# Substitutions in a minibinder against corrinoid adenosyltransferase

The target was corrinoid adenosyltransferase from unclassified Elusimicrobiota.

Target sequence: MPNNFKPRLGAGDDGRTDLLGGRRVPKTHARIKLNALLDELSALLGLLKTGLRDRALRTELTATQAALVKASGLIAGLKGDLKPETASLEALIAARSAALKPPKRFVLPGAGEIEALAHLARARTRICEILAWELKAKEPAVYLNRLSDHLFLAALKAAKK

Starting binder sequence: EEEIMKDIEELLKKLPPDARHEAQILVDSIDKDDERLLKIKLRAIKVLGKTGNLKGFAAVHFNVNDDPDEAEKIVEKLAQ

Predicted structure:
Amino acid sequence: MPNNFKPRLGAGDDGRTDLLGGRRVPKTHARIKLNALLDELSALLGLLKTGLRDRALRTELTATQAALVKASGLIAGLKGDLKPETASLEALIAARSAALKPPKRFVLPGAGEIEALAHLARARTRICEILAWELKAKEPAVYLNRLSDHLFLAALKAAKK
Amino acid sequence: EEEIMKDIEELLKKLPPDARHEAQILVDSIDKDDERLLKIKLRAIKVLGKTGNLKGFAAVHFNVNDDPDEAEKIVEKLAQ
């Protein structure tokens, strides 16, 4: 029986590969995407740091970049603990909020270049948080939730000159 | 001087992880050639170790480079 029909490819076509000796490796696109977005977020924080004059904030964002590396490891399945970083971030947020007395009204991004960059990083952080929750990566998700607030305060500090 | 930095490093090892992380942020933020700021930093880390007050410590971190007098006042208030 000549068969011109080319059957649909098997398990490899459903997002798995058999290049590893027949071992099925689940293709975890969400984890790969989140880790790529965390790398992008770290690059945005690097760029933000170059424009910030506040030395305390710049050092905090460097620590944040290190925390994002740890978060990426946890998402990839490494063992670890991100709770100390989250607790520190909560303390920084509480103290800076008291010092800056943030406005209660809605704030539109774009008052200045560095302020806008901080809001862009904040928006990316929220996307990363959503993906972390979808992956049930609780500690990274909680850290990213706090980071959103931290970056909002960074934007306010940048706006005040 | 180098003796102050060695004392700081030893104190950091004894802190709980959350306090250690926050104390390291302060250590990284200061020009280590300024002996007054190093002394403020050392005292703040000692108080953080005794009290666990991360929020109060953050206030020291915000002030130490720009207003060392205020940073010292904050440390003394936290030590009470």

Nothing here was measured in the laboratory; all structures and effects on binding are computational predictions.

## I25Y and F62W

The starting design served as the first baseline. Its I25, on helix 2, lay against target T59, E60 and A63, while F62, on helix 4, rested on target L92, A95 and R96. Replacing both with larger aromatic residues was expected to hurt binding severely, and the mutant could not be placed reliably on the target. Either ring may have crowded its site, but their effects could not be separated.

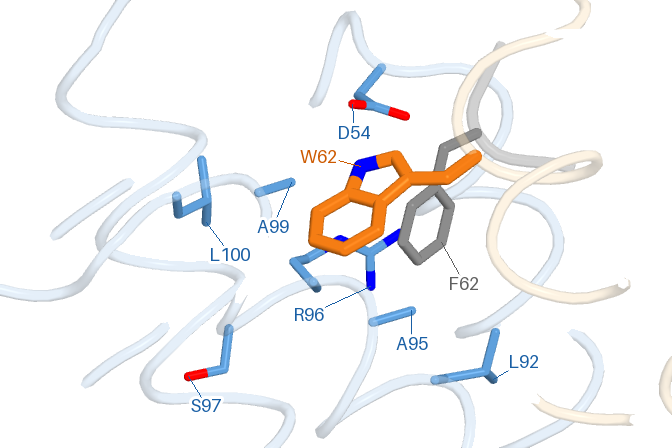
F62W is overlaid on the baseline pose near target L92, A95 and R96, with the old side chain gray, the new one orange and target residues blue. The close-ups each come from a single predicted structure, whose polar contacts are dashed; the text follows the consensus of the predictions, so the two can differ.

## P17M and I25H

This mutant changed binder P17, which touched target P84, along with I25, the partner of target T59, E60 and A63. The pair was expected to hurt badly, and no dependable bound arrangement emerged. A polar histidine ring may be a poor replacement for branched, nonpolar isoleucine, though losing the rigid proline could also have altered helix 2.

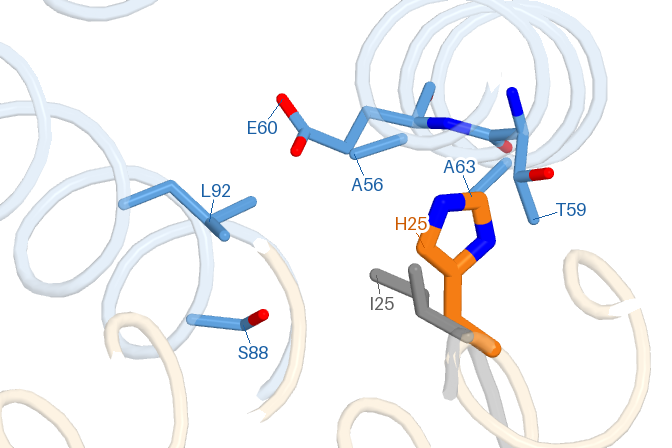
I25H is overlaid on the baseline pose beside target T59, E60 and A63.

## H61Y

Binder H61, on helix 4, sat against target A56 and E60, hydrogen bonding to E60 and to the backbone of A56. Tyrosine here was expected to hurt greatly, leaving the binder's position uncertain. Because the substitution came alone, the loss could be assigned to this position. Tyrosine is longer and carries its polar group at the tip, so it probably could not reproduce the bonds made by the histidine ring.

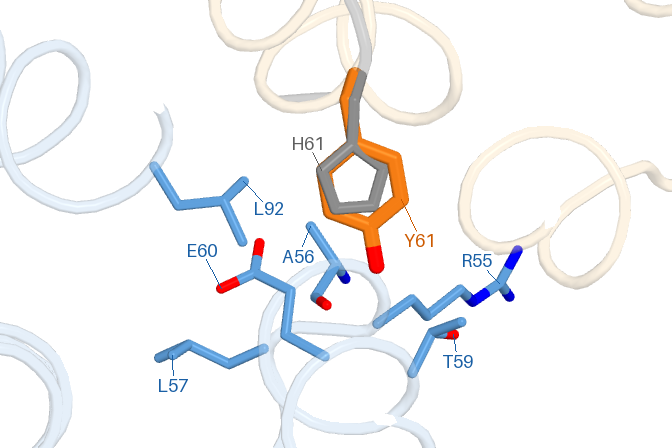
H61Y is shown on the baseline pose with target A56, T59 and E60.

## A58L and H61M

Binder A58, which touched target L92, became leucine, and H61, a helical turn away beside target A56 and E60, became methionine. Together they were expected to do great harm to binding, and the prediction gave no convincing complex. Methionine cannot replace histidine's hydrogen bonds, and leucine needs much more room than alanine. Either problem might have been enough.

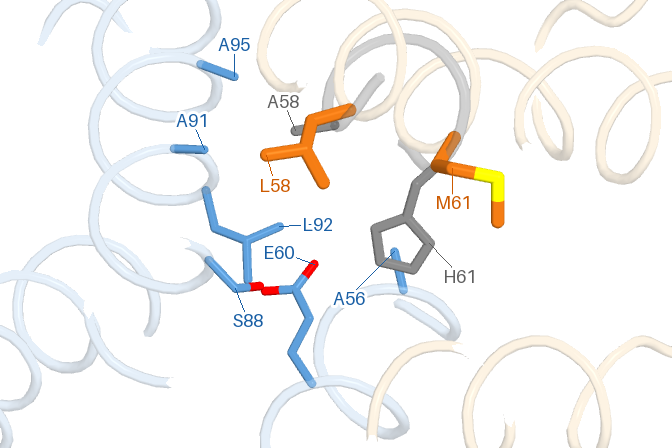
A58L and H61M are laid onto the baseline pose among target A56, E60, A91 and L92.

## L54M

On helix 4, binder L54 leaned against target A87 and A91. Exchanging it for methionine, another nonpolar residue, was expected to hurt sharply. The mutant had no well-defined position on the target. Branched leucine may have supported the local packing better than a flexible chain, but the contacts did not explain so large an effect.

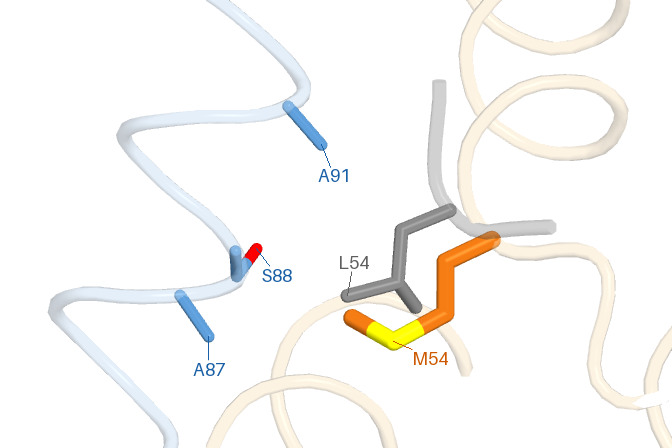
L54M appears on the baseline pose next to target A87, S88 and A91.

## E1S and D18E

Binder E1, at the start of the chain, had no consistent contact with the target, whereas D18, on helix 2, touched target P84. Changing them to serine and glutamate was expected to help greatly, and this mutant became the baseline.

S1 still had no regular partner, and E18 still lay against target P84. Glutamate keeps the charge of aspartate and adds a methylene group, which may have let it settle more comfortably on the proline ring. Serine might instead have helped by capping the first helix. Neither was tested alone.

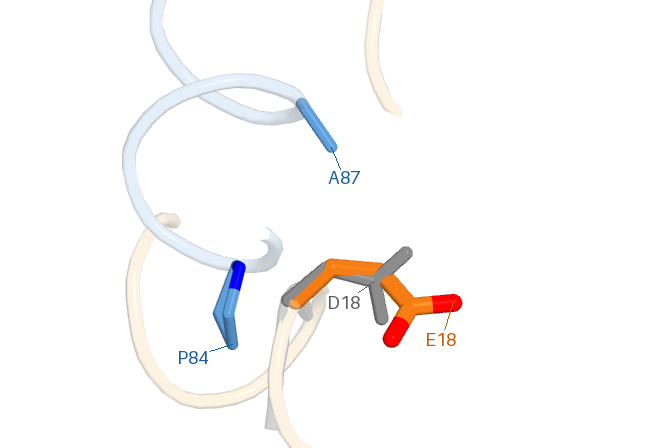
D18E is shown with target P84 and A87.

## K55M and H61A

Binder K55, on helix 4, lay along target A94 and A95. It became methionine, while H61, the partner of target A56 and E60, was shortened to alanine. The combination was expected to hurt severely and yielded no trustworthy bound structure. Loss of the histidine's packing and hydrogen bonding was a plausible cause, in line with H61Y, although K55M may have contributed.

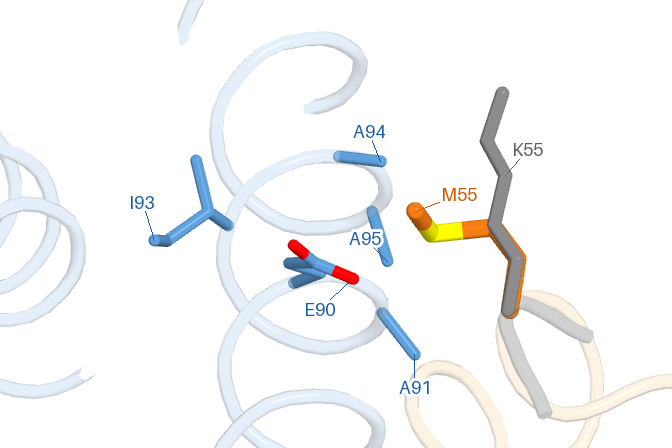
K55M is overlaid on the baseline pose near target A91, A94 and A95.

## E18D and K55L

Here binder E18, beside target P84, returned to aspartate, and K55, beside target A94 and A95, became leucine. These substitutions were expected to hurt a great deal, with the binding arrangement left unresolved. That fitted a preference for the longer acid at position 18. It could equally have reflected the loss of lysine, which can lay its carbon chain on a surface while keeping its charge in water.

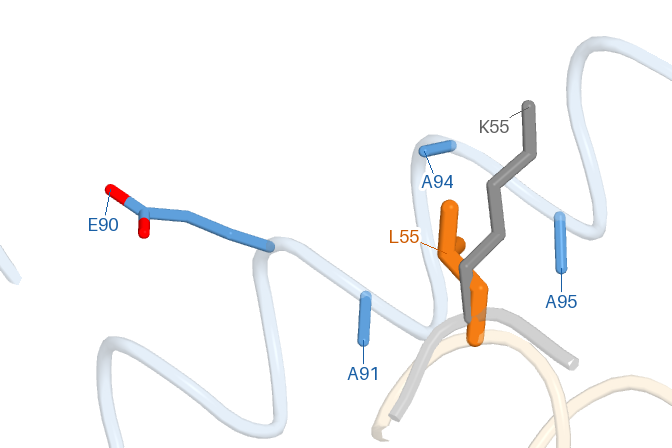
K55L is shown on the baseline pose with target E90, A91, A94 and A95.

## E22W and A58R

Binder E22, on helix 2, only grazed target S88 and A91, and A58 sat against target L92. Introducing tryptophan and arginine was expected to hurt heavily, and the binder could no longer be positioned with confidence. Both substitutions added bulk facing the same stretch of target helix, which may have held the two surfaces apart.

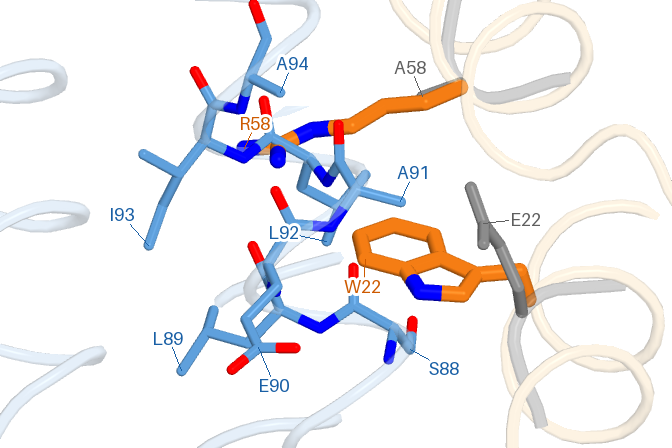
A58R and E22W are laid onto the baseline pose by target S88, A91 and L92.

## K41A and F62I

Binder K41, on helix 3, had no persistent target contact, while F62 rested on target L92, A95 and R96. Alanine and isoleucine at these positions were expected to help substantially, and both were carried into the new baseline.

I62 kept target A95 and R96 but gave up L92. Elsewhere, binder H21 gained target P84 and lost S88, binder A58 gained target A91, and binder K55 lost target A95. The smaller side chain at 62 may have let the helices reseat, though an indirect effect of K41A could not be excluded.

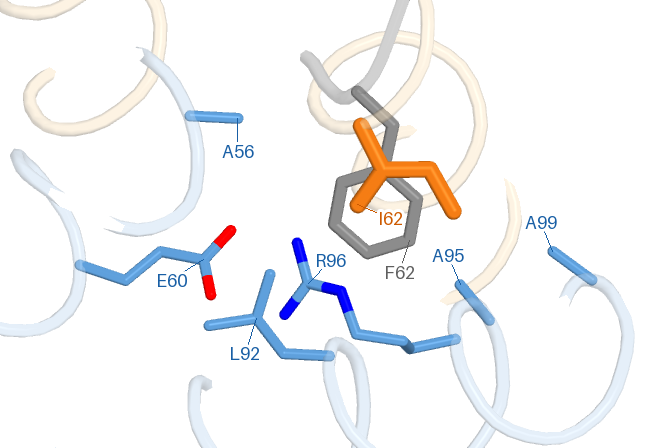
F62I is shown among target L92, A95 and R96.

## A58L

Binder A58 now touched both target A91 and L92. Leucine, this time on its own, was expected to hurt markedly, and no reliable complex was obtained. Together with the earlier leucine and arginine mutants, this suggested that the helices approached too closely here for much more than a methyl group. A small interface residue does not necessarily mark a space to fill.

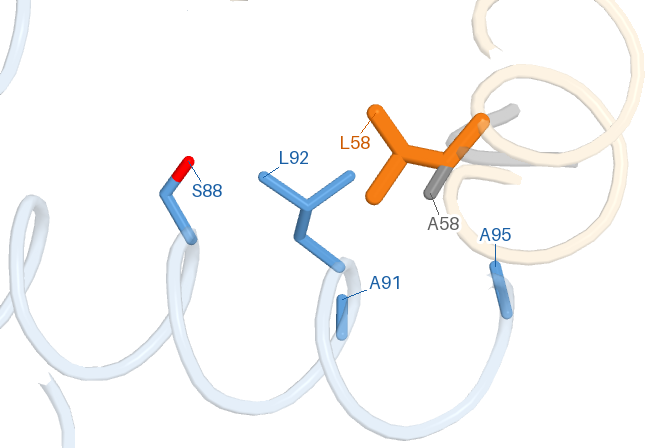
A58L is shown with target S88, A91, L92 and A95.

## K55F and H61W

Binder K55, touching target A94, became phenylalanine, and H61, which lay on target A56 and hydrogen bonded to target E60, became tryptophan. The two were expected to hurt badly, leaving the binder without a clear placement. Tryptophan can donate a hydrogen bond, but its double ring probably could not do so from the space histidine occupied. The share due to K55F was unknown.

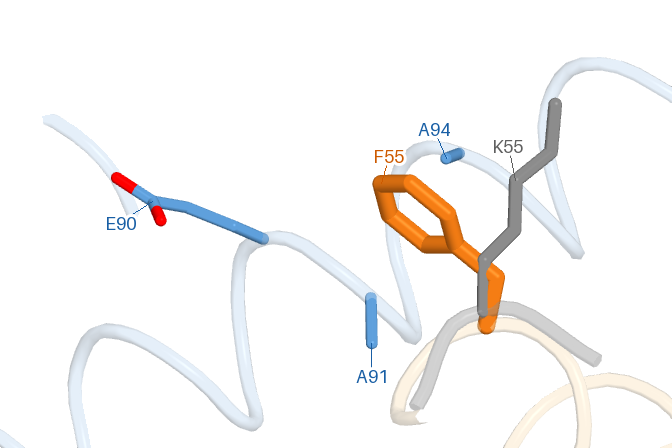
K55F appears on the baseline pose beside target E90, A91 and A94.

## D31T and I62V

Binder D31, in a loop, brushed target R55, and I62 contacted target A95 and R96. Substituting threonine and valine was expected to hurt greatly.

T31 settled against target R55, and V62 kept the partners of isoleucine. However, binder H21, K55 and N65 lost their contacts with target P84, A94 and R55, respectively. Valine may have been too small to keep the binder seated, or the altered loop may have shifted it. A contact gained locally can come with losses across the interface.

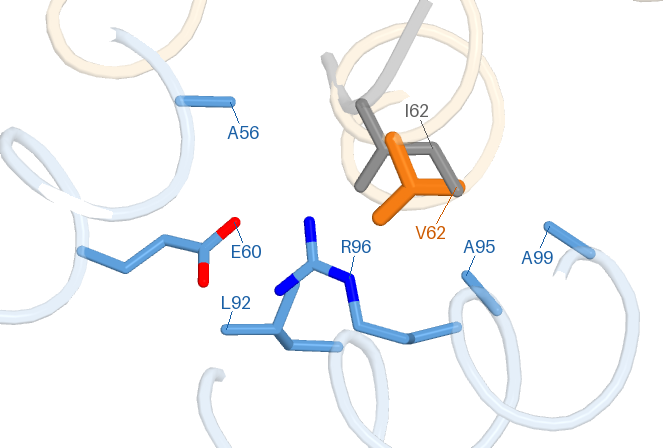
I62V is shown near target L92, A95 and R96.

## D28E and S29N

On helix 2, binder D28 made only glancing contact with target T59. Its neighbour S29 lay against the same threonine and formed a backbone hydrogen bond to target R55. Lengthening both side chains was expected to make little difference, so the baseline was kept.

N29 retained those interactions, reached target A56 and hydrogen bonded to its backbone. E28 only skimmed target R55 and T59, and binder N65 lost target R55. The gains and the loss may have cancelled, particularly since a new hydrogen bond usually replaces one with water.

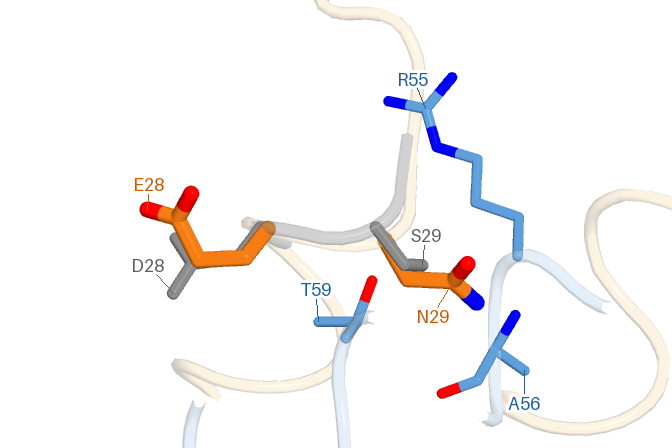
S29N and D28E are shown with target R55, A56 and T59.

## H21N and I25Y

Binder H21 rested on target P84 and E85, and I25, a turn along helix 2, on target T59, E60 and A63. The mutant with asparagine and tyrosine was expected to hurt binding severely.

N21 scarcely reached target P84 and S88. Y25 kept target A63 but traded T59 and E60 for S88 and L92. Asparagine probably offered too little surface, while tyrosine seemed unable to sit where isoleucine had. Every ring tried at position 25 had fared poorly, though always alongside another substitution.

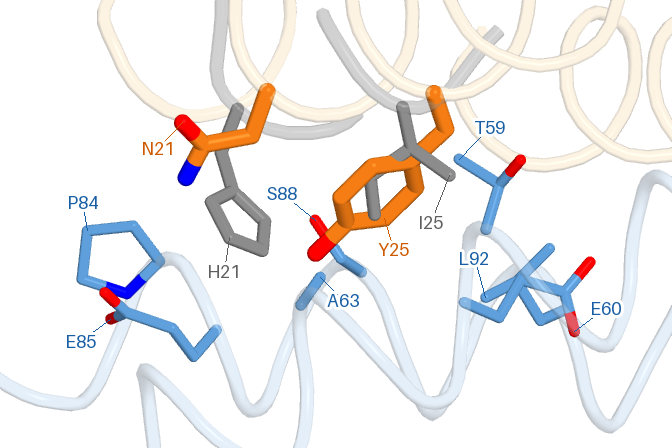
I25Y and H21N are shown among target T59, E60, A63, P84, S88 and L92.

## L54K and H61Y

In this baseline, binder L54 only lightly touched target A87 and A91, while H61 still held target A56 and E60. Lysine and tyrosine in their places were expected to hurt considerably, and no credible bound arrangement was found. H61Y had already been very damaging alone, so the result said little about lysine at position 54.

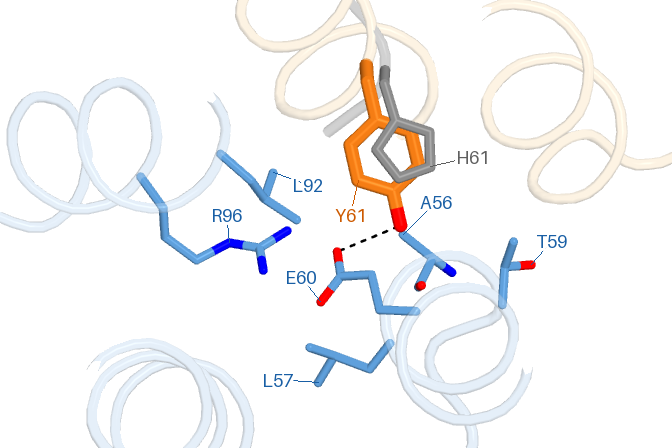
H61Y is shown beside target A56, E60 and L92.

## E22L

Binder E22 made marginal contact with target S88, A91 and L92. Replacing it with leucine was expected to help, and the mutant became the baseline.

L22 nestled against target S88 and L92 and formed a backbone hydrogen bond to S88. Binder H21 also gained a hydrogen bond to that serine. A charged group is costly to bury against a largely nonpolar patch, so leucine was probably the better match. The tryptophan tried earlier may have been too large, or its effect masked by A58R.

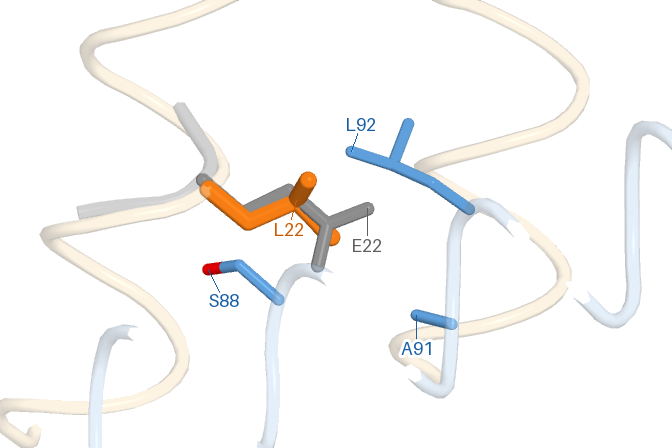
E22L is shown with target S88, A91 and L92.

## H21L and K55F

Binder H21 now lay against target P84, E85 and S88 and hydrogen bonded to the serine, while binder K55 touched target A94. Changing them to leucine and phenylalanine was expected to hurt greatly, and the binder's placement became uncertain. Leucine's side chain cannot hydrogen bond, which offered one explanation, but K55F could also have been responsible.

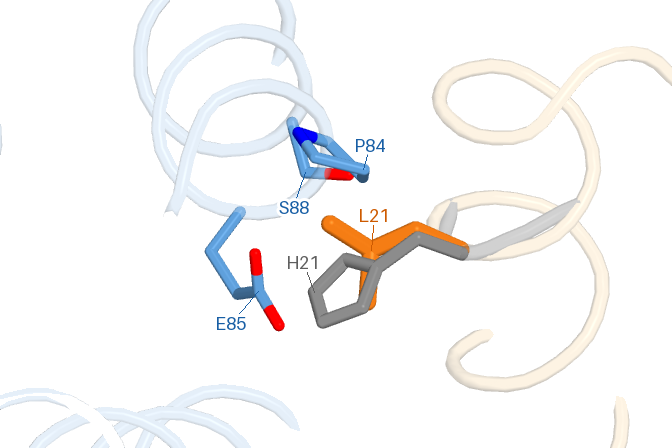
H21L is overlaid on the baseline pose near target P84, E85 and S88.

## The resulting design

The best design was the baseline established by E22L. It carried E1S, D18E, E22L, K41A and F62I, and was predicted to bind far better than the starting design.

Final binder sequence: SEEIMKDIEELLKKLPPEARHLAQILVDSIDKDDERLLKIALRAIKVLGKTGNLKGFAAVHINVNDDPDEAEKIVEKLAQ

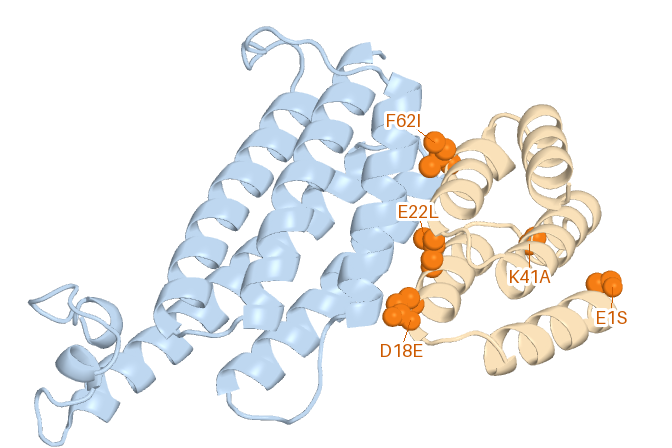
The whole final complex is shown with the target pale blue, the binder pale orange and side chains that differ from the start as orange spheres.

## What the target wanted from a binder

The predictions favored an interface carried by binder helices 2 and 4. On helix 2, they favored medium-sized aliphatic residues in the middle: L22 against target S88 and L92, and I25 against target T59, E60 and A63. Binder H21 supplied both packing and a hydrogen bond to target S88, while binder P17 and E18 covered target P84, with the glutamate also reaching target A87. Binder S29 met target R55 and T59 at the other end.

On helix 4, they favored a very small residue at 58 facing target A91 and L92, histidine at 61 to bond with target E60, and probably isoleucine at 62 against target A95 and R96. Binder K55 and N65 flanked these, touching target A94 and R55. Leucine was the safest choice at 54, despite its slight contact in later baselines. Binder D66 remained near target D54, a possible charge repulsion that went untested.

Single substitutions argued against bulk at 58, tyrosine at 61, methionine at 54 and glutamate at 22. Paired substitutions gave less certain warnings against rings at 25, tryptophan or valine at 62, and replacing binder H21 or K55. Overall, the predictions favored matching side chains to the available space while preserving the histidine hydrogen bonds.